The target is an Imm33-like domain-containing protein.

Target sequence: MADDPAALRTQQEALCARHGLQAVEPEEMVAVAMSTLGRMPIYGTRIALSEGDNVSWFFHCGEYSDADDFYQPLHAAHLSTYLPSVLPYLRLPPGARFIIDAAGYEDIWMA

Starting binder sequence: MKKTKKERFREELKEALEKYEDNPLEFAKFVLKKMGLSPKNLESFKKAHRYIFENFPDISGEVMTLFIKGERKIIKLLEKQ

A model of the two together, with the target as the first chain:
Amino acid sequence: MADDPAALRTQQEALCARHGLQAVEPEEMVAVAMSTLGRMPIYGTRIALSEGDNVSWFFHCGEYSDADDFYQPLHAAHLSTYLPSVLPYLRLPPGARFIIDAAGYEDIWMA
Amino acid sequence: MKKTKKERFREELKEALEKYEDNPLEFAKFVLKKMGLSPKNLESFKKAHRYIFENFPDISGEVMTLFIKGERKIIKLLEKQ
Repeated sequence: MADDPAALRTQQEALCARHGLQAVEPEEMVAVAMSTLGRMPIYGTRIALSEGDNVSWFFHCGEYSDADDFYQPLHAAHLSTYLPSVLPYLRLPPGARFIIDAAGYEDIWMA
Repeated sequence: MKKTKKERFREELKEALEKYEDNPLEFAKFVLKKMGLSPKNLESFKKAHRYIFENFPDISGEVMTLFIKGERKIIKLLEKQ
């Protein structure tokens, strides 16, 4: 599970393969709307990295906000503590989007 | 000042959230009808989810929570013999 990196990587790669997508290594940092944790659904968005950027993944729960401080940087290693449900999706390539909830809803697509 | 088609749909979604608060089935049917999508086509639900997330992110949590409940009810109806 989260403390077995090889098992997690295998799960992430299998998810990408099931969708016909090439797995892409996640960055060490992600962006999380920490104030939204605990709400549903959970949304993930992976953008293409621009020069100088080190975050491609953006996660929020429930309602999105345009506030400048909506997202906070989070080391991906801490996702197992704060938002473990997104871990299987981390290797989806840039352009990926997903929506999940606590009852097993899952939708993954490329924007 | 005219509202765009997209802005009108956003306002209709907000009104429908209130109108159908206790009726997720009718909410989901309303959304699909407004988008010209069939509730008998399971891909319709994914198209609606993606559109709402991409275009109305500020209300998407509330809309999607109710819509997913309605979707589950529609799917159960389609699965009955």

Nothing here is measured: every structure and every effect on binding is a computed prediction.

Trial 1. Does changing the binder's Arg50 to Met and Glu71 to Trp compromise binding relative to the starting design?

Prediction: Yes, it does. The substitutions exchange charged side chains in helices 3 and 4 for hydrophobic ones. Neither design can be placed reliably on the target, so contacts cannot explain the difference. The starting design remains the reference, the best design so far and the one on which the next trial builds.

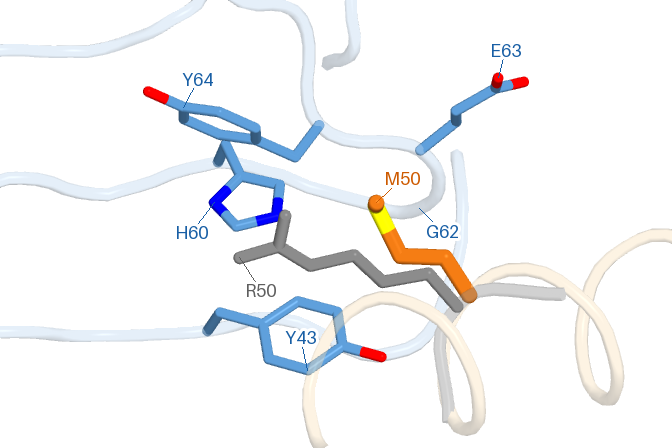
Arg50 to Met with target Tyr43, His60 and Glu63, the old binder overlaid on the new pose; old side chains are gray, new ones orange and target residues blue. The close-ups each come from a single predicted structure, whose polar contacts are dashed; the discussion ignores those that don't recur across predictions.

Trial 2. Is changing binder Arg50 to Leu and Asp58 to Val affinity-enhancing, affinity-reducing or affinity-neutral?

Prediction: Affinity-reducing. Two charges again give way to hydrophobic groups, this time in helix 3 and the following loop. The binding geometry is still too uncertain to suggest a cause, and both substitutions are dropped.

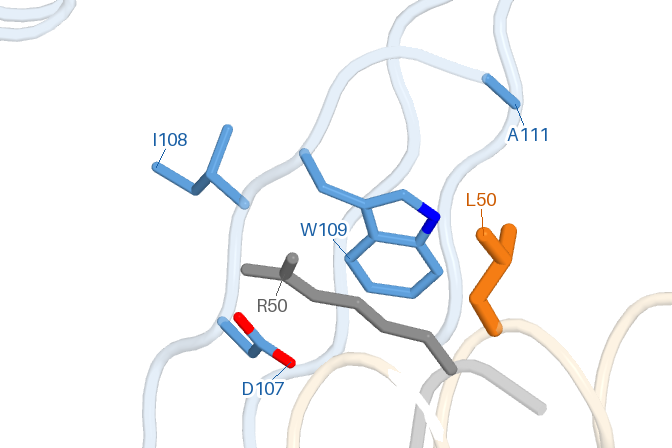
Arg50 to Leu, with target Asp107, Ile108 and Trp109.

Trial 3. Tighter or looser binding after changing the binder's Phe53 to Tyr and Pro57 to Tyr?

Prediction: Looser. Helix 3 gains a hydroxyl and the loop trades a rigid proline for an aromatic ring, but no dependable pose shows which matters. The reference stands.

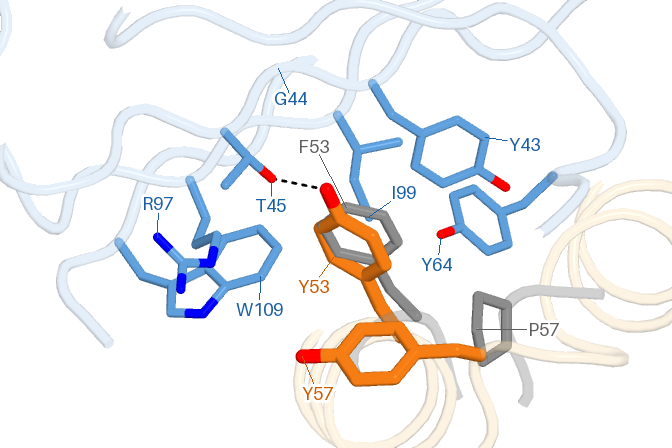
Phe53 to Tyr and Pro57 to Tyr, with target Tyr43, Tyr64, Arg97 and Trp109.

Trial 4. Do His49 to Ile and Glu62 to Ser make this a better binder?

Prediction: Yes, they do. A well-defined pose emerges, with Ile49 in helix 3 resting against target Tyr105 and Ser62 in helix 4 hydrogen bonding to target Glu63 through both backbone and side chain. Isoleucine plausibly suits the aromatic surface, while serine offers a hydroxyl where glutamate might have been repelled. Their contributions cannot be separated, and both enter the new reference.

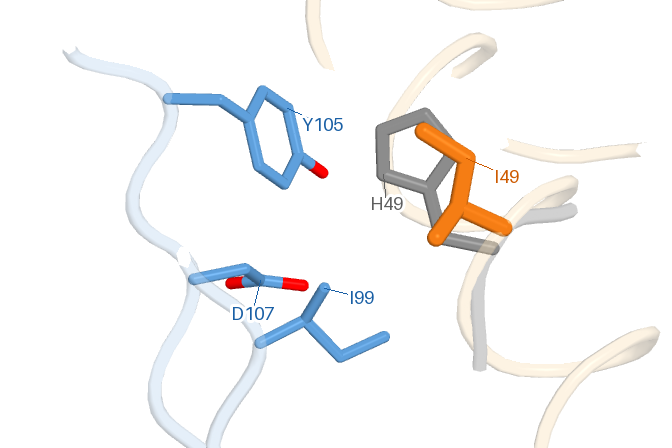
His49 to Ile, with target Ile99, Tyr105 and Asp107.

Trial 5. Does changing binder Phe53 to Tyr and Ser62 to Phe compromise binding relative to the reference?

Prediction: Yes, it compromises it. In the reference, Phe53 lies against target Tyr43, Arg97, Ile99 and Trp109, and Ser62 bonds to target Glu63. The variant has no reliable pose and is discarded. A phenyl ring cannot replace serine's side-chain hydrogen bond, though the added hydroxyl at 53 may also be responsible.

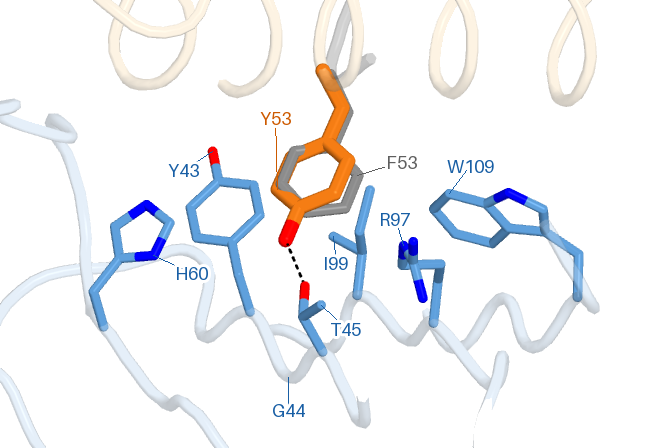
Phe53 to Tyr, with target Tyr43, Arg97, Ile99 and Trp109.

Trial 6. Which describes the binder substitutions Ser60 to Pro and Gly61 to Ser: affinity-enhancing, affinity-reducing or affinity-neutral?

Prediction: Roughly affinity-neutral. Both helix 4 positions give up backbone hydrogen bonds to target Tyr43. Pro60 only grazes target Glu63, while Ser61 meets target Gly62 and bonds to Glu63 through its backbone. Binder Ser62 also loses a bond to Glu63, and binder Met64 its contact with Tyr43. The new contacts may offset these losses, and the reference is unchanged.

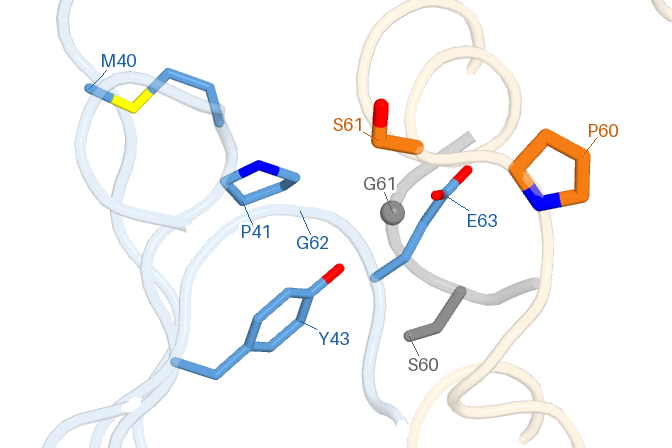
Ser60 to Pro and Gly61 to Ser, with target Tyr43, Gly62 and Glu63.

Trial 7. Tighter or looser after changing binder Arg50 to Tyr and Ile59 to Arg?

Prediction: Much looser. Arg50 in the reference forms a salt bridge with target Asp107 and leans on target Trp109, while the backbone of loop residue Ile59 bonds to target Glu63. The variant's placement is uncertain. Losing the salt bridge is a plausible cause, as is putting a charge in the loop, and neither substitution is kept.

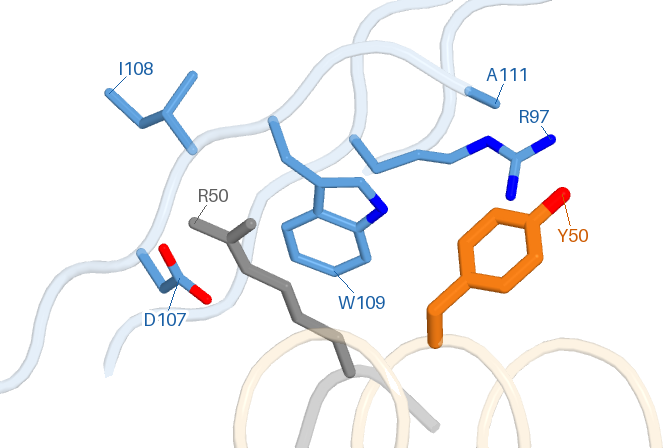
Arg50 to Tyr, with target Arg97, Asp107 and Trp109.

Trial 8. Does Gly61 to Asp improve the binder?

Prediction: No, it makes it worse. The glycine backbone hydrogen bonds to target Tyr43, whereas aspartate leaves the binder without a convincing pose. Since serine was tolerated here alongside Pro60, the trouble may be aspartate's greater size or its charge near target Glu63. Glycine stays.

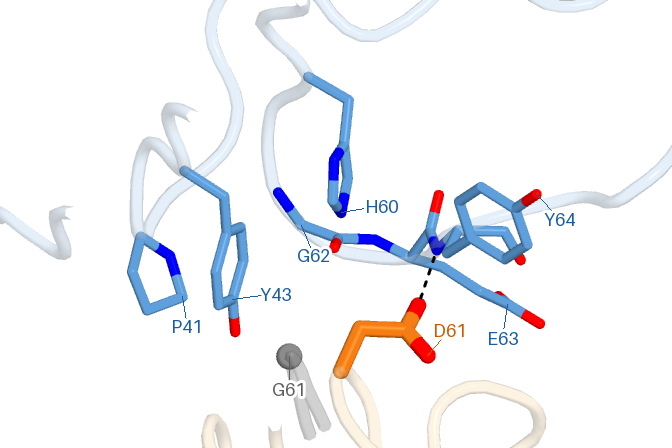
Gly61 to Asp, with target Tyr43, Gly62 and Glu63.

Trial 9. Is binding compromised by changing the binder's Arg50 to Val and Phe53 to Tyr?

Prediction: Yes, severely. The pose becomes unreliable, and the pair is dropped. Short, neutral valine cannot reproduce arginine's salt bridge to target Asp107, and tyrosine may disturb the packing around target Ile99. Tyr53 has now appeared in three poorer variants, but never alone, so its own effect is unknown.

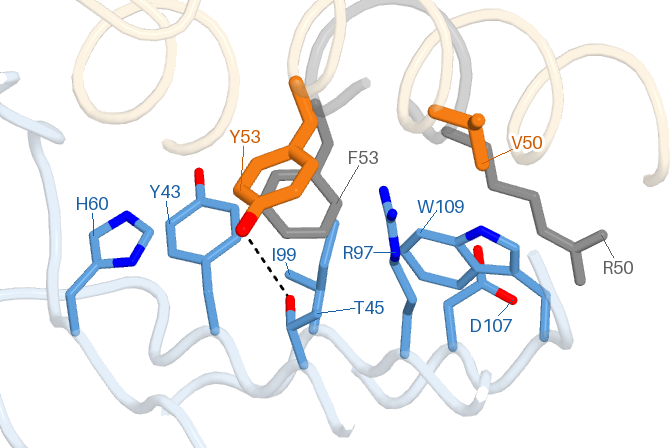
Arg50 to Val and Phe53 to Tyr, with target Tyr43, Ile99, Asp107 and Trp109.

Trial 10. Does changing binder Ile49 to Lys and Arg50 to Lys enhance affinity, reduce it or leave it alone?

Prediction: It reduces it sharply. The reference's contacts with target Tyr105, Asp107 and Trp109 give way to an ill-defined pose. Lys49 may bring charge to a site that prefers a hydrocarbon, while Lys50 stays positive but lacks arginine's flat guanidinium group. Either could be costly, and the reference holds.

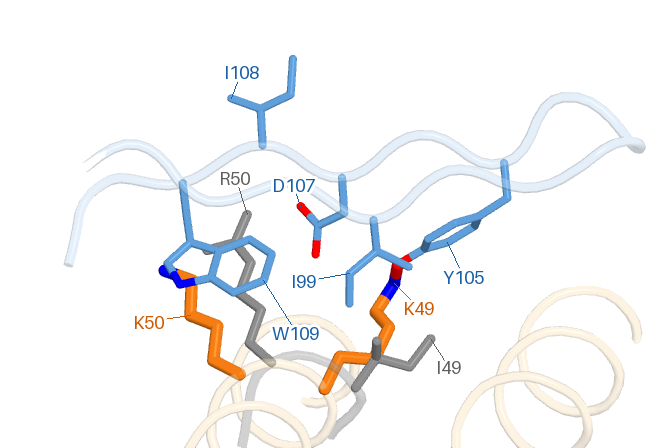
Ile49 to Lys and Arg50 to Lys, with target Tyr105, Asp107 and Trp109.

Trial 11. Tighter or looser binding with the binder substitutions Ser44 to Asn and Met64 to Phe?

Prediction: Much tighter. In helix 4, Phe64 keeps methionine's contacts with target Pro41, Ile99 and Tyr105, and exchanges target Tyr43 for Asp101. The backbones of binder Ser60 and Gly61 gain bonds to target Glu63, although binder Phe53 and Glu54 lose their interactions with target Arg97. Position 44 in helix 3 makes no lasting contact before or after, so a rigid ring fitting a largely hydrophobic patch is the likelier explanation, though it is not tested alone. Both substitutions are carried forward.

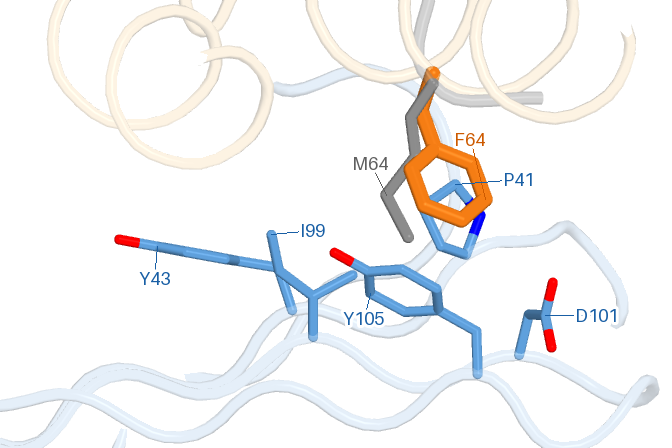
Met64 to Phe, with target Pro41, Ile99, Asp101 and Tyr105.

Trial 12. Do Phe53 to Arg and Ile68 to Leu give a better binder?

Prediction: No, a worse one. The reference's Phe53 touches target Pro41, Tyr43 and Ile99. Arg53 keeps the last two, reaches target Trp109, and hydrogen bonds to target Thr45 and the backbones of Gly44 and Phe98. However, it also lies against target Arg97, and repulsion may outweigh the new bonds. Position 68 in helix 4 contacts target Tyr105 either way. The pair is set aside.

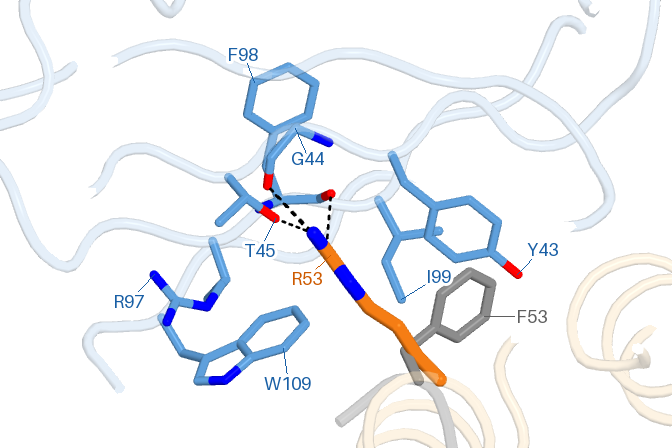
Phe53 to Arg, with target Gly44, Thr45, Arg97 and Phe98.

Trial 13. Does Asp58 to Pro in the binder compromise binding?

Prediction: No, it about matches the reference. Either loop residue merely brushes target Glu63 and Tyr64, which may explain the tolerance. Backbone bonds from binder Pro57 and Ser60 disappear at little apparent cost, as does the salt bridge between binder Arg72 and target Asp101. Asp58 is retained.

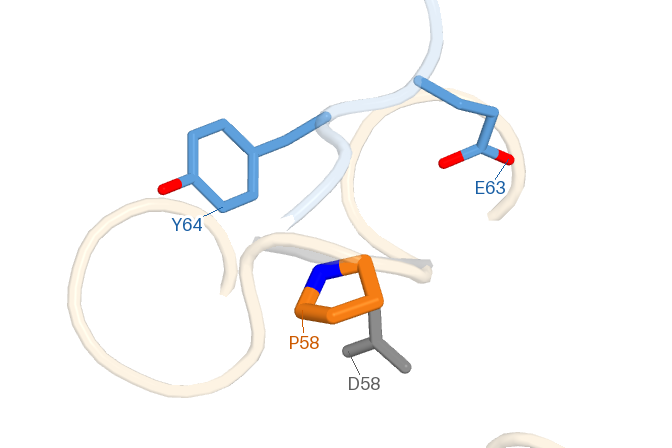
Asp58 to Pro, with target Glu63 and Tyr64.

Trial 14. Is binder Phe64 to Ala affinity-enhancing, affinity-reducing or affinity-neutral?

Prediction: Strongly affinity-reducing. Phenylalanine spans target Pro41, Ile99, Asp101 and Tyr105, while alanine reaches only Pro41. This single substitution isolates the ring's contribution and suggests that the patch needs a large side chain to cover it. Phe64 stays.

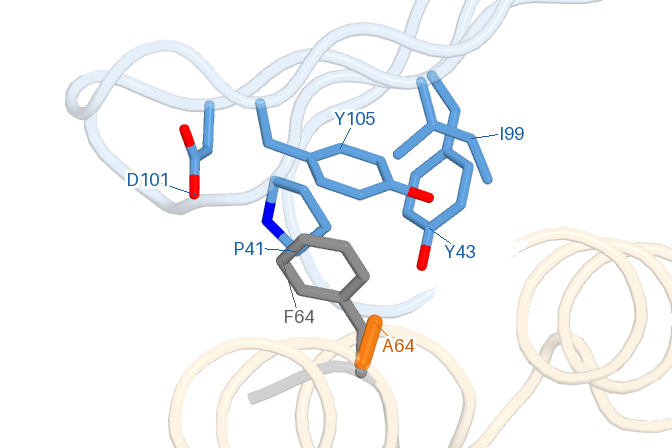
Phe64 to Ala, with target Pro41, Ile99, Asp101 and Tyr105.

Trial 15. Tighter or looser after changing binder Lys46 to Arg and Ile68 to Leu?

Prediction: Neither, really. Lys46 in helix 3 rests against target Asp107. Arginine adds a salt bridge to it, a hydrogen bond to the backbone of target Glu106 and contact with target Tyr105. Leu68 meets Tyr105 as isoleucine does. Binder Arg72 loses its salt bridge to target Asp101, but the contacts do not clearly explain why the additions bring no gain. The reference is unchanged.

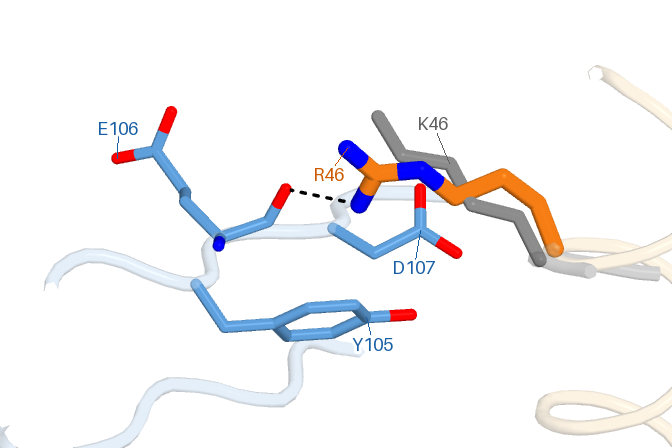
Lys46 to Arg, with target Tyr105, Glu106 and Asp107.

Trial 16. Do Lys46 to Ile and Ile59 to Leu make the binder better?

Prediction: No, far worse. Ile46 only skims target Tyr105 and Asp107, and binder Arg72 again loses its salt bridge, while position 59 goes from a glancing contact with target Glu63 to a backbone bond. Since lysine and arginine both serve at 46, a long, positive side chain may matter beside Asp107, though Leu59 could share the blame. Both are dropped.

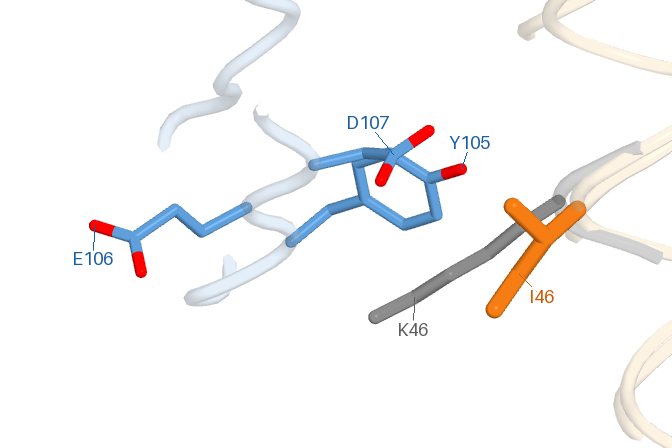
Lys46 to Ile, with target Tyr105, Glu106 and Asp107.

Trial 17. Does binder Ser60 to His compromise binding relative to the reference?

Prediction: Yes, it does. Histidine keeps the backbone bond to target Glu63 and adds packing and a hydrogen bond with target Tyr43. Among other shifts, binder Glu54 trades packing on target Trp109 for a salt bridge to target Arg97, and binder Arg72 loses its bridge. These mixed changes offer no clear cause. Ser60 stays.

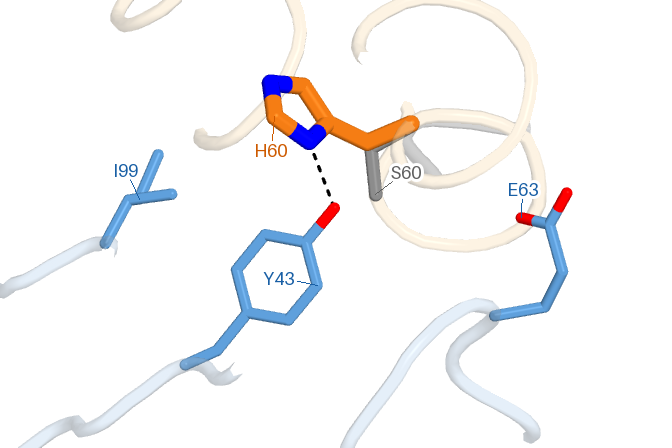
Ser60 to His, with target Tyr43, Glu63 and Ile99.

Trial 18. How would you categorise binder Phe53 to Trp: affinity-enhancing, affinity-reducing or affinity-neutral?

Prediction: Affinity-enhancing. On the target, tryptophan keeps Tyr43 and Ile99, leaves Pro41, and gains His60, Arg97 and Trp109. Binder Gly61 adds a backbone bond with target Gly62, while binder Glu54 and Phe64 lose contact with target Trp109 and Ile99, respectively. The larger ring probably fills this site more fully without bringing a positive charge to Arg97, as arginine did. Trp53 is kept.

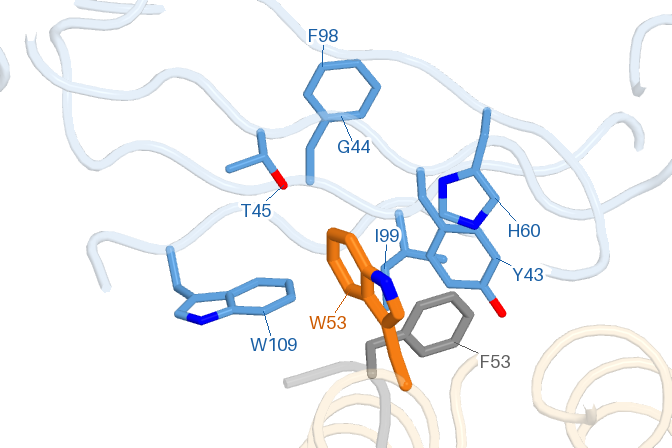
Phe53 to Trp, with target Tyr43, His60, Ile99 and Trp109.

The best design overall carries Ser44 to Asn, His49 to Ile, Phe53 to Trp, Glu62 to Ser and Met64 to Phe. It has a confidently modelled interface and is predicted to bind far better than the starting design.

Final binder sequence: MKKTKKERFREELKEALEKYEDNPLEFAKFVLKKMGLSPKNLENFKKAIRYIWENFPDISGSVFTLFIKGERKIIKLLEKQ

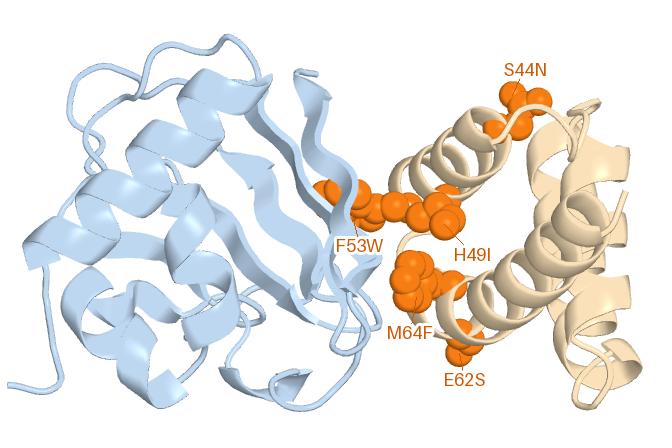
The final complex, with the target pale blue, the binder pale orange and side chains that differ from the start as orange spheres.

The predictions favor a binder that covers the target's strands with hydrophobic side chains: tryptophan at 53 against target Tyr43, Ile99 and Trp109, phenylalanine at 64 against target Pro41 and Tyr105, and aliphatic residues at 49 and 68 on Tyr105. Beside target Asp107 they favor arginine at 50 and lysine or arginine at 46, although that evidence comes from paired substitutions. Small residues at binder positions 60 to 62 suit hydrogen bonding to target Tyr43, Gly62 and Glu63. Binder Glu54 adds a salt bridge to target Arg97, and binder Pro57 a backbone bond to target Tyr64.

The predictions argue against shrinking binder position 64, or placing aspartate at 61 or histidine at 60. With less certainty, they also disfavor positive charge at 49 or 53, loss of it at 46 or 50, and an acidic or bulky residue at 62. Extra hydrogen bonds do not reliably improve predicted binding, so shape and neighbouring charge appear to be better guides.